Interviewer: The target is a HAD-superfamily hydrolase (subfamily IA, variant 3) from Cyanophyceae: MTAGLLFDMDGVIVDSEPIHARAGAIALQRCHLSLDLAPISLQFKGRTDRDMFEYLVQHQTDTPPAEQPLLVQRLIEEKAKAFGELLAEVPLVPGVLEFLAASRQRFSALAVTTSAIRRDQAQIFQRFDLHRWFDAVITAEDIQRAKPDPEPYLKTAAAVGLDPALCWVIEDSTHGIRAAKGAGCFAVGLTTAFTAEELRHAGADVVVDSFAELAALLFARASRSDNLPV

The starting nanobody, numbered sequentially along its chain: QVQLVESGGGLVQPGGSLRLSCAASGIIGDILFAGWYRQAPGKQRELVARSIPDDDTYYADSVKGRFTISRDNDKSTVYLQMNSLKPEDTAVYYCNILLLDRRTGEIIHSWGQGTQVTVSS

Co-folded model of the target and the binder:
Amino acid sequence: MTAGLLFDMDGVIVDSEPIHARAGAIALQRCHLSLDLAPISLQFKGRTDRDMFEYLVQHQTDTPPAEQPLLVQRLIEEKAKAFGELLAEVPLVPGVLEFLAASRQRFSALAVTTSAIRRDQAQIFQRFDLHRWFDAVITAEDIQRAKPDPEPYLKTAAAVGLDPALCWVIEDSTHGIRAAKGAGCFAVGLTTAFTAEELRHAGADVVVDSFAELAALLFARASRSDNLPV
Amino acid sequence: QVQLVESGGGLVQPGGSLRLSCAASGIIGDILFAGWYRQAPGKQRELVARSIPDDDTYYADSVKGRFTISRDNDKSTVYLQMNSLKPEDTAVYYCNILLLDRRTGEIIHSWGQGTQVTVSS
């Protein structure tokens, strides 16, 4: 067996962007900031909360530089609390569980590579019983350089003992696609946040609109050239 | 074990043509993906053309209309016909194949070793 499948979490396994947006807004309110994350949310899709809040505090507040690290840390903490309060509202991406079941016996490894913090990742995994599917999980705490740097996918491939060139990455963000391609992985773009053209421009090798489409490509029939209808 | 043997690279004048081939042997299976990639000096490897089941093909914008991917299923061979070549097409070209092994149900991923294409000015 010579193939690995590496999943992003937010926008790929769980449809969590609306909940992250609400949690971020709550964090800003609790820190007494009247700011809107919507204008920068897509710019930071696939990156960490620290990267986003550092940018926000630096460019959209008048906070003195010496005080910025403390405010960023408080925003991260308040967002994590708010996300936990809203966790029950986070749905799975349609078709993902069926796709995981089909993949488990056909790929030598399944893993998760997320820019989310471990607290959020662990809560999602517990709610949906996801640990049974995956051989490794890399979170924000495991890396020094976030997506689009290749480090997250390099570490994930190493954690499952595979050459990155034999790994397929499933991503929904341009930063994540660039990270996957920088690591030497094969990249599947899922159009939950970006258009097919944007994902291909970032380097996606295949673009699909759903797990059903991806499953049809990978698993629909054993003998497609000679095949029967499904 | 799948073995990929690439051939057909070389030196060509601008406006010329080359035909790359990639022969897959050693496993009886269904080709789920066949792709040609290229890597120019100092750049990342990029997808040039792909073919998946049901004759779904894709071409990068930079090669669309000039390059054609095709298969010969009887020979387990994938081709890239490259016409109207430009200096910007200079790169190492790699073939990539994803197979479903009919006997085991396992997915096997393999890369060619690369073949140099040089378009001189």

Designer: Every structure and binding outcome here is a model's prediction, not a measurement.

Interviewer: After putting glycine in place of the binder's Phe33 and serine in place of Arg50, how well does it bind?

Designer: Probably less well than before, so the parent stays. In the parent, Phe33 of CDR1 rests against the target's Phe186 and Val206, while Arg50 of CDR2 grazes Asp205 and Val206. The mutant has no reliable placement. Losing the ring may strip away useful hydrophobic contact, but both side chains shrink at once.

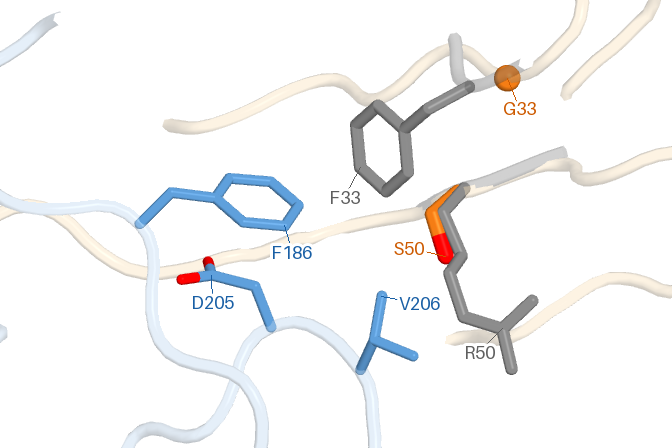
Gly33 and Ser50, overlaid on the parent's pose near the target's Phe186, Asp205 and Val206, with old side chains gray, new ones orange and target residues blue. Only one of the repeated predictions is pictured each time, with dashes for its possible hydrogen bonds; the text goes by what most predictions agree on, which may be fewer bonds.

Interviewer: Would you keep or drop a mutant with glycine in place of Pro53, aspartate in place of Gly105 and arginine in place of Glu106?

Designer: Keep it as the new parent; predicted binding improves. In CDR3, Gly105 offers the target's Arg106 a backbone hydrogen bond, whereas Asp105 forms a salt bridge with it. The binder's own position 106 trades contact with the target's Met1 for glancing contacts, and Gly53 just reaches the target's Leu217. The charge pair is a plausible cause, though it isn't isolated.

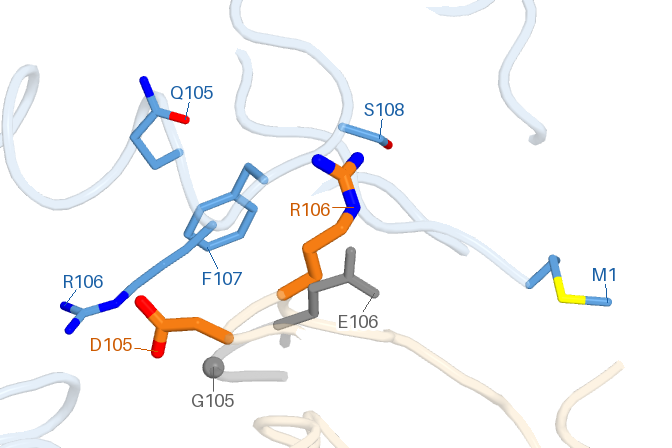
The Asp105 and Arg106 mutations beside the target's Met1, Gln105, Arg106 and Phe107.

Interviewer: Before I order serine in place of Asp101 and tyrosine in place of His109, do they hurt binding?

Designer: No, they're predicted to help, and both carry forward. His109 in CDR3 hydrogen-bonds to the target's Trp168 and Leu166 backbone; Tyr109 instead lies against those two residues. Position 101 has no consistent contact either way, and the binder's Tyr37 and Leu47 let go of the target's Asp205. These contacts don't clearly explain the gain.

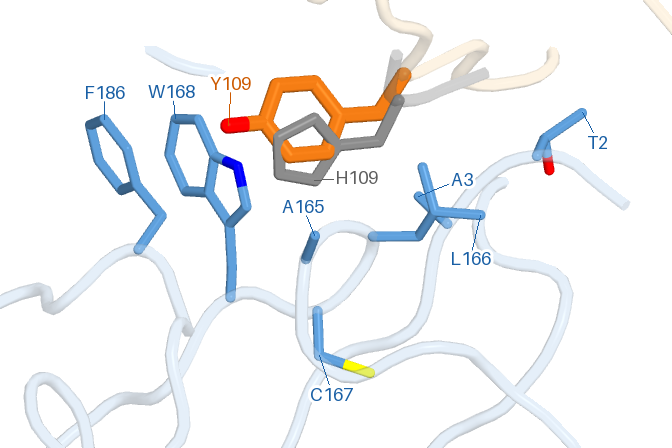
Tyrosine in place of His109, near the target's Ala3, Leu166 and Trp168.

Interviewer: With proline in place of Leu32, alanine in place of Tyr58 and methionine in place of Leu100, how well does it bind?

Designer: Probably better, making this the parent. Pro32 in CDR1 keeps leucine's contact with the target's Leu218, and Met100 in CDR3 keeps those with Phe219 and Arg221. Position 58 holds no lasting contact before or after. Proline might stiffen its loop and flexible methionine might fit more snugly, but that is inference.

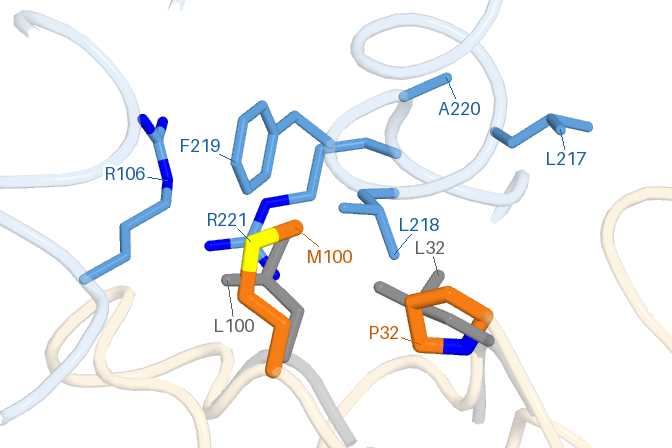
The Pro32 and Met100 mutations, with the target's Leu218, Phe219 and Arg221.

Interviewer: Keep or drop glutamate in place of Asp54 with tyrosine in place of Ile108?

Designer: Keep both; modelled binding improves. The longer Glu54 in CDR2 brushes the target's Ala222 and Ser223. In CDR3, Ile108 only skims the target's Thr2, while Tyr108 settles against Met1. The binder's Tyr109 also gains a hydrogen bond to Trp168 but loses a backbone bond to Thr2. Added contact at the target's N-terminus may contribute.

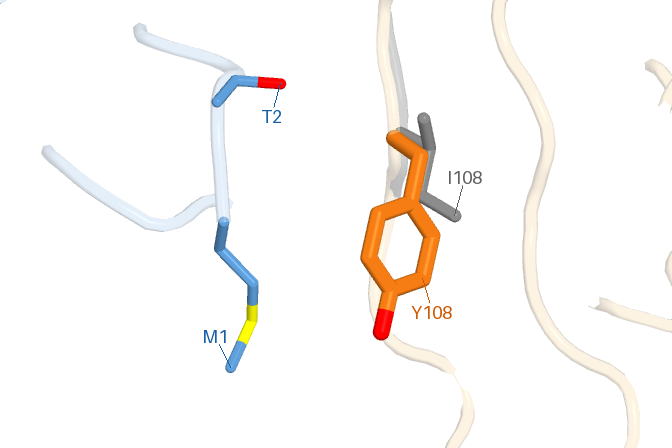
Tyrosine in place of Ile108, beside the target's Met1 and Thr2.

Interviewer: Before proline in place of Ile107 goes on the order sheet, does it hurt?

Designer: Yes, predicted binding suffers badly, so Ile107 stays. This CDR3 residue makes a backbone-to-backbone hydrogen bond with the target's Arg106 and nestles against Arg106, Phe107 and Phe219. Proline, which has no amide hydrogen and restricts the backbone, loses that bond and the Phe219 contact. The binder's Asp30 and Met100 also release the target's Arg221, suggesting a wider disturbance.

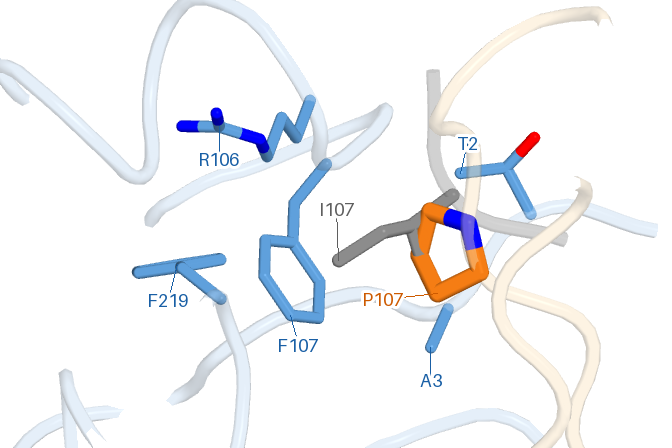
Proline in place of Ile107, with the target's Arg106, Phe107 and Phe219.

Interviewer: How well does it bind with tyrosine in place of Leu98 and asparagine in place of both Asp105 and the binder's Arg106?

Designer: Probably far less well, and the parent stands. Leu98 in CDR3 ordinarily sits against the target's Trp168, and Asp105 now bridges to both Arg106 and Arg221 on the target. The mutant finds no convincing position. Crowding by tyrosine or loss of the negative charge could each be responsible.

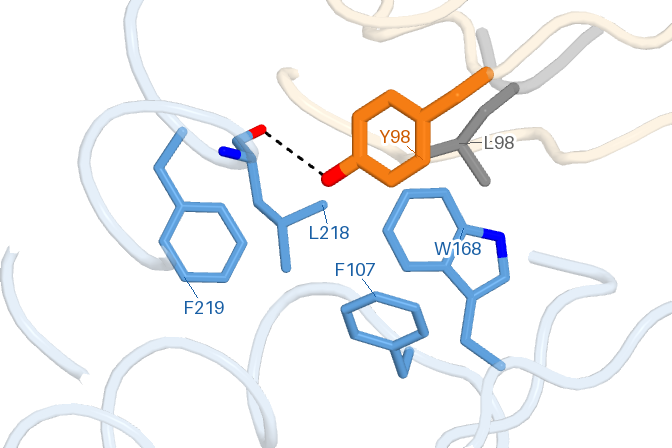
Tyrosine in place of Leu98, near the target's Phe107, Trp168, Leu218 and Phe219.

Interviewer: Would you keep or drop serine in place of Leu98 alone?

Designer: Drop it; predicted binding falls steeply. Small, polar serine hardly reaches the target's Trp168, and the binder's Tyr109 loses its hydrogen bond to that residue. A few new contacts elsewhere don't compensate. This single mutation suggests the indole ring needs a hydrophobic partner of about leucine's size.

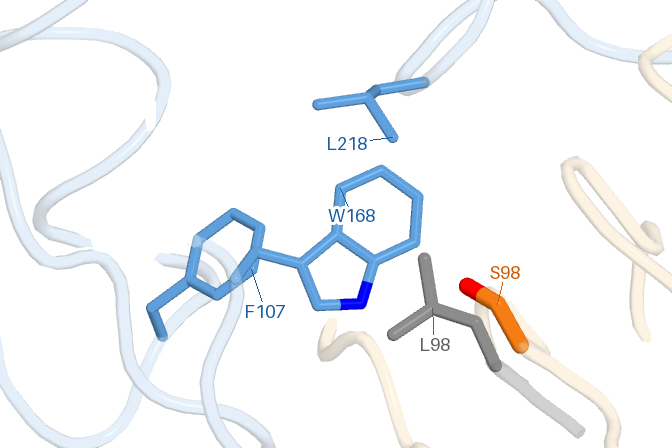
Serine in place of Leu98, with the target's Phe107, Trp168 and Leu218.

Interviewer: If I order phenylalanine in place of Ile52 and tyrosine in place of Ile107, does binding suffer?

Designer: Yes, severely in the prediction, so neither is kept. Phe52 in CDR2 retains contact with the target's Trp168, Val206 and Leu217, adding Leu214 and Leu218. Tyr107 also preserves its contacts and hydrogen-bonds to the Leu218 backbone. However, the binder's Met100 and Ser101 lose their backbone bonds to the target's Arg221. The larger rings may gain contact by pushing their neighbors aside.

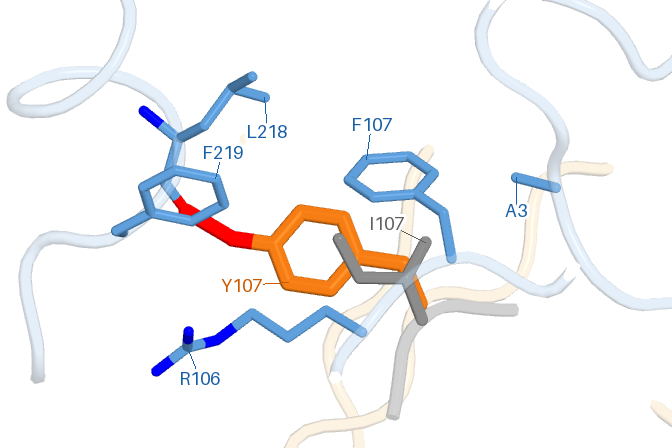
Tyrosine in place of Ile107, among the target's Arg106, Phe107, Leu218 and Phe219.

Interviewer: After tyrosine in place of Asp105 and serine in place of the binder's Arg106, how well does it bind?

Designer: Probably much less well; we stay with the parent. Tyr105 reaches the target's Ala222 but gives up both salt bridges, and the binder's Asp30 and Met100 lose hold of Arg221. Position 106 makes only slight contact either way, so the missing charge at 105 is the likelier culprit.

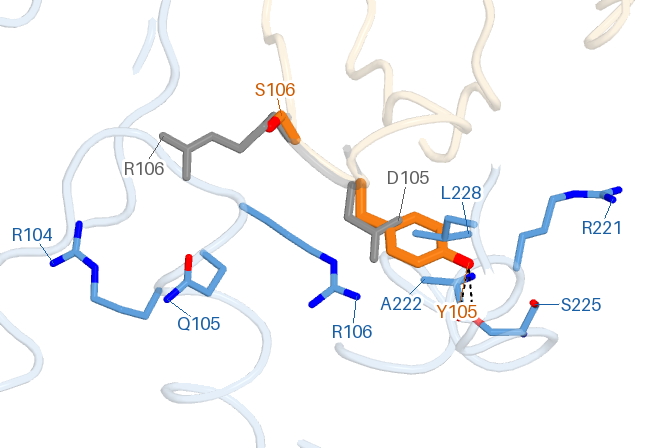
The Tyr105 and Ser106 mutations, with the target's Arg106, Arg221 and Ala222.

Interviewer: Keep or drop asparagine in place of Asp30 with leucine in place of Pro32?

Designer: Drop it; computed binding weakens. Asp30 in CDR1 forms a salt bridge with the target's Arg221, which neutral asparagine merely brushes. Leu32 meets the target's Leu218 just as proline does. The binder's Met100 and Ser101 also lose their backbone bonds to Arg221, so Asp30 may help hold that arginine in position.

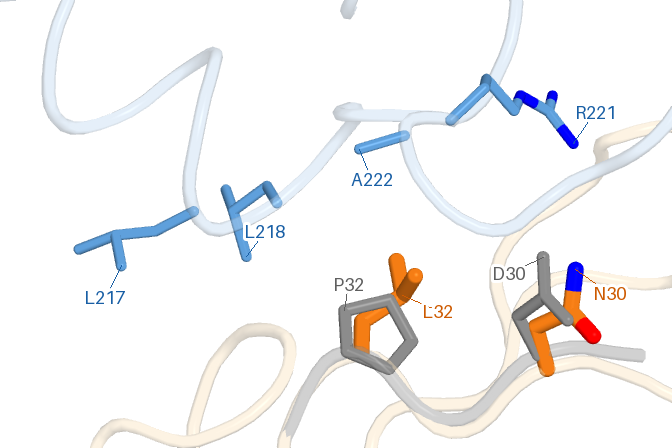
The Asn30 and Leu32 mutations beside the target's Leu218 and Arg221.

Interviewer: Before I order isoleucine in place of Pro32, asparagine in place of Asp105 and arginine in place of Tyr109, do they hurt?

Designer: Yes, the predicted loss is large, and all are discarded. No dependable complex emerges. Asn105 removes the charge facing the target's arginines, while Arg109 brings a charge to where tyrosine meets the target's nonpolar Ala3, Leu166 and Trp168. Either could matter, as could Ile32.

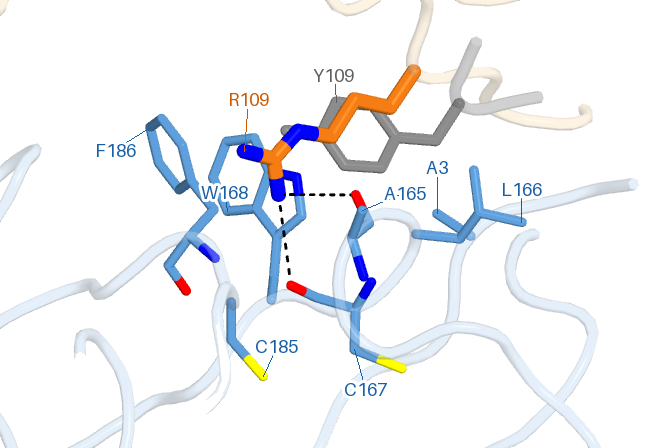
Arginine in place of Tyr109, near the target's Ala3, Leu166 and Trp168.

Interviewer: How well does it bind with asparagine in place of Pro32, glycine in place of Ala34 and isoleucine in place of Met100?

Designer: Probably about as well as before, so the parent remains. Asn32 still meets the target's Leu218 and adds a hydrogen bond to the Leu217 backbone. Ile100 keeps the target's Phe219 but loses Arg221, and position 34 stays out of regular contact. Gains and losses may cancel.

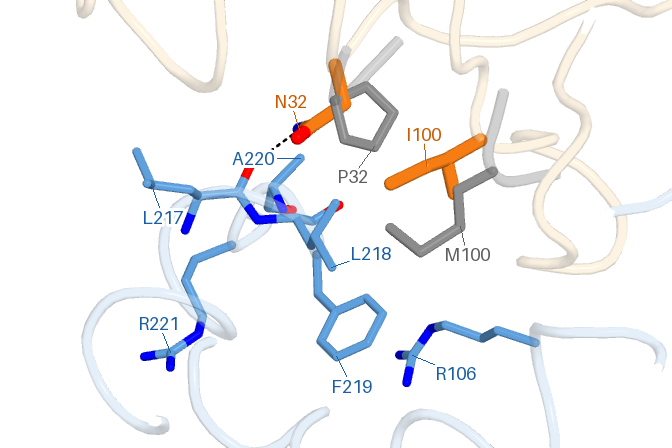
The Asn32 and Ile100 mutations, with the target's Leu217, Leu218, Phe219 and Arg221.

Interviewer: Would you keep or drop valine in place of both Ile52 and Ile107?

Designer: Drop it; predicted binding suffers. Each side chain is one carbon smaller: Val52 no longer reaches the target's Trp168, and Val107 falls short of Phe219. The backbone bonds to the target's Arg221 also go. Isoleucine's extra reach seems useful at one or both sites.

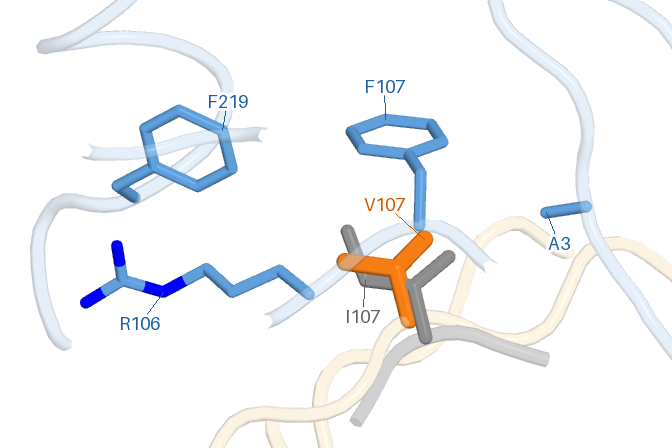
Valine in place of Ile107, with the target's Arg106, Phe107 and Phe219.

Interviewer: Before I order asparagine in place of Tyr109, does it hurt?

Designer: No, it's predicted to help, and it's kept. Asn109 gives up tyrosine's contacts with the target's Trp168 but stays against Ala3 and Leu166, and adds hydrogen bonds to the backbones of Thr2 and Leu166. The binder's Leu47 also regains the target's Asp205. A compact polar residue apparently suits these backbone groups better than a ring does.

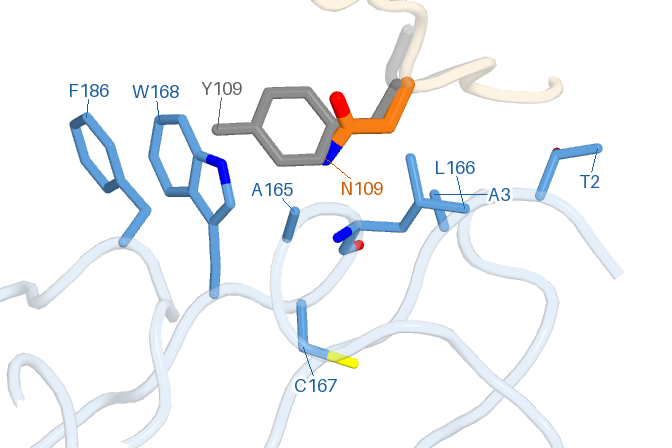
Asparagine in place of Tyr109, among the target's Thr2, Ala3, Leu166 and Trp168.

Interviewer: Which design comes out best overall?

Designer: That last mutant, predicted to bind far better than the start, with a confidently modelled interface: QVQLVESGGGLVQPGGSLRLSCAASGIIGDIPFAGWYRQAPGKQRELVARSIGEDDTAYADSVKGRFTISRDNDKSTVYLQMNSLKPEDTAVYYCNILLMSRRTDRIYNSWGQGTQVTVSS

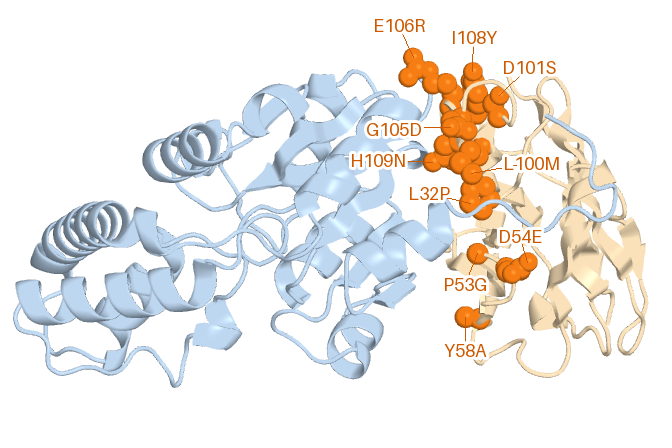
The whole final complex, with the target pale blue, the binder pale orange and side chains that differ from the start as orange spheres.

Interviewer: So what does this target want from a binder?

Designer: The predictions favor well-fitted hydrophobic side chains alongside acidic ones. The binder's Phe33, Ile52 and Leu98 cover the target's Trp168 and nearby nonpolar surface, while Met100 and Ile107 meet Phe219. Asp30 and Asp105 pair with the target's Arg221, and Asp105 with its Arg106 too. Asn109 and the backbones of Ser101 and Ile107 supply hydrogen bonds. Position 32 appears more tolerant.

They argue against serine at 98 and proline at 107, each tested alone. Less certainly, since those mutations come in groups, avoid removing the ring at 33, neutralizing 30 or 105, and enlarging or shrinking the isoleucines at 52 and 107. Extra contacts are no guarantee, especially when they cost the hold on the target's Arg221.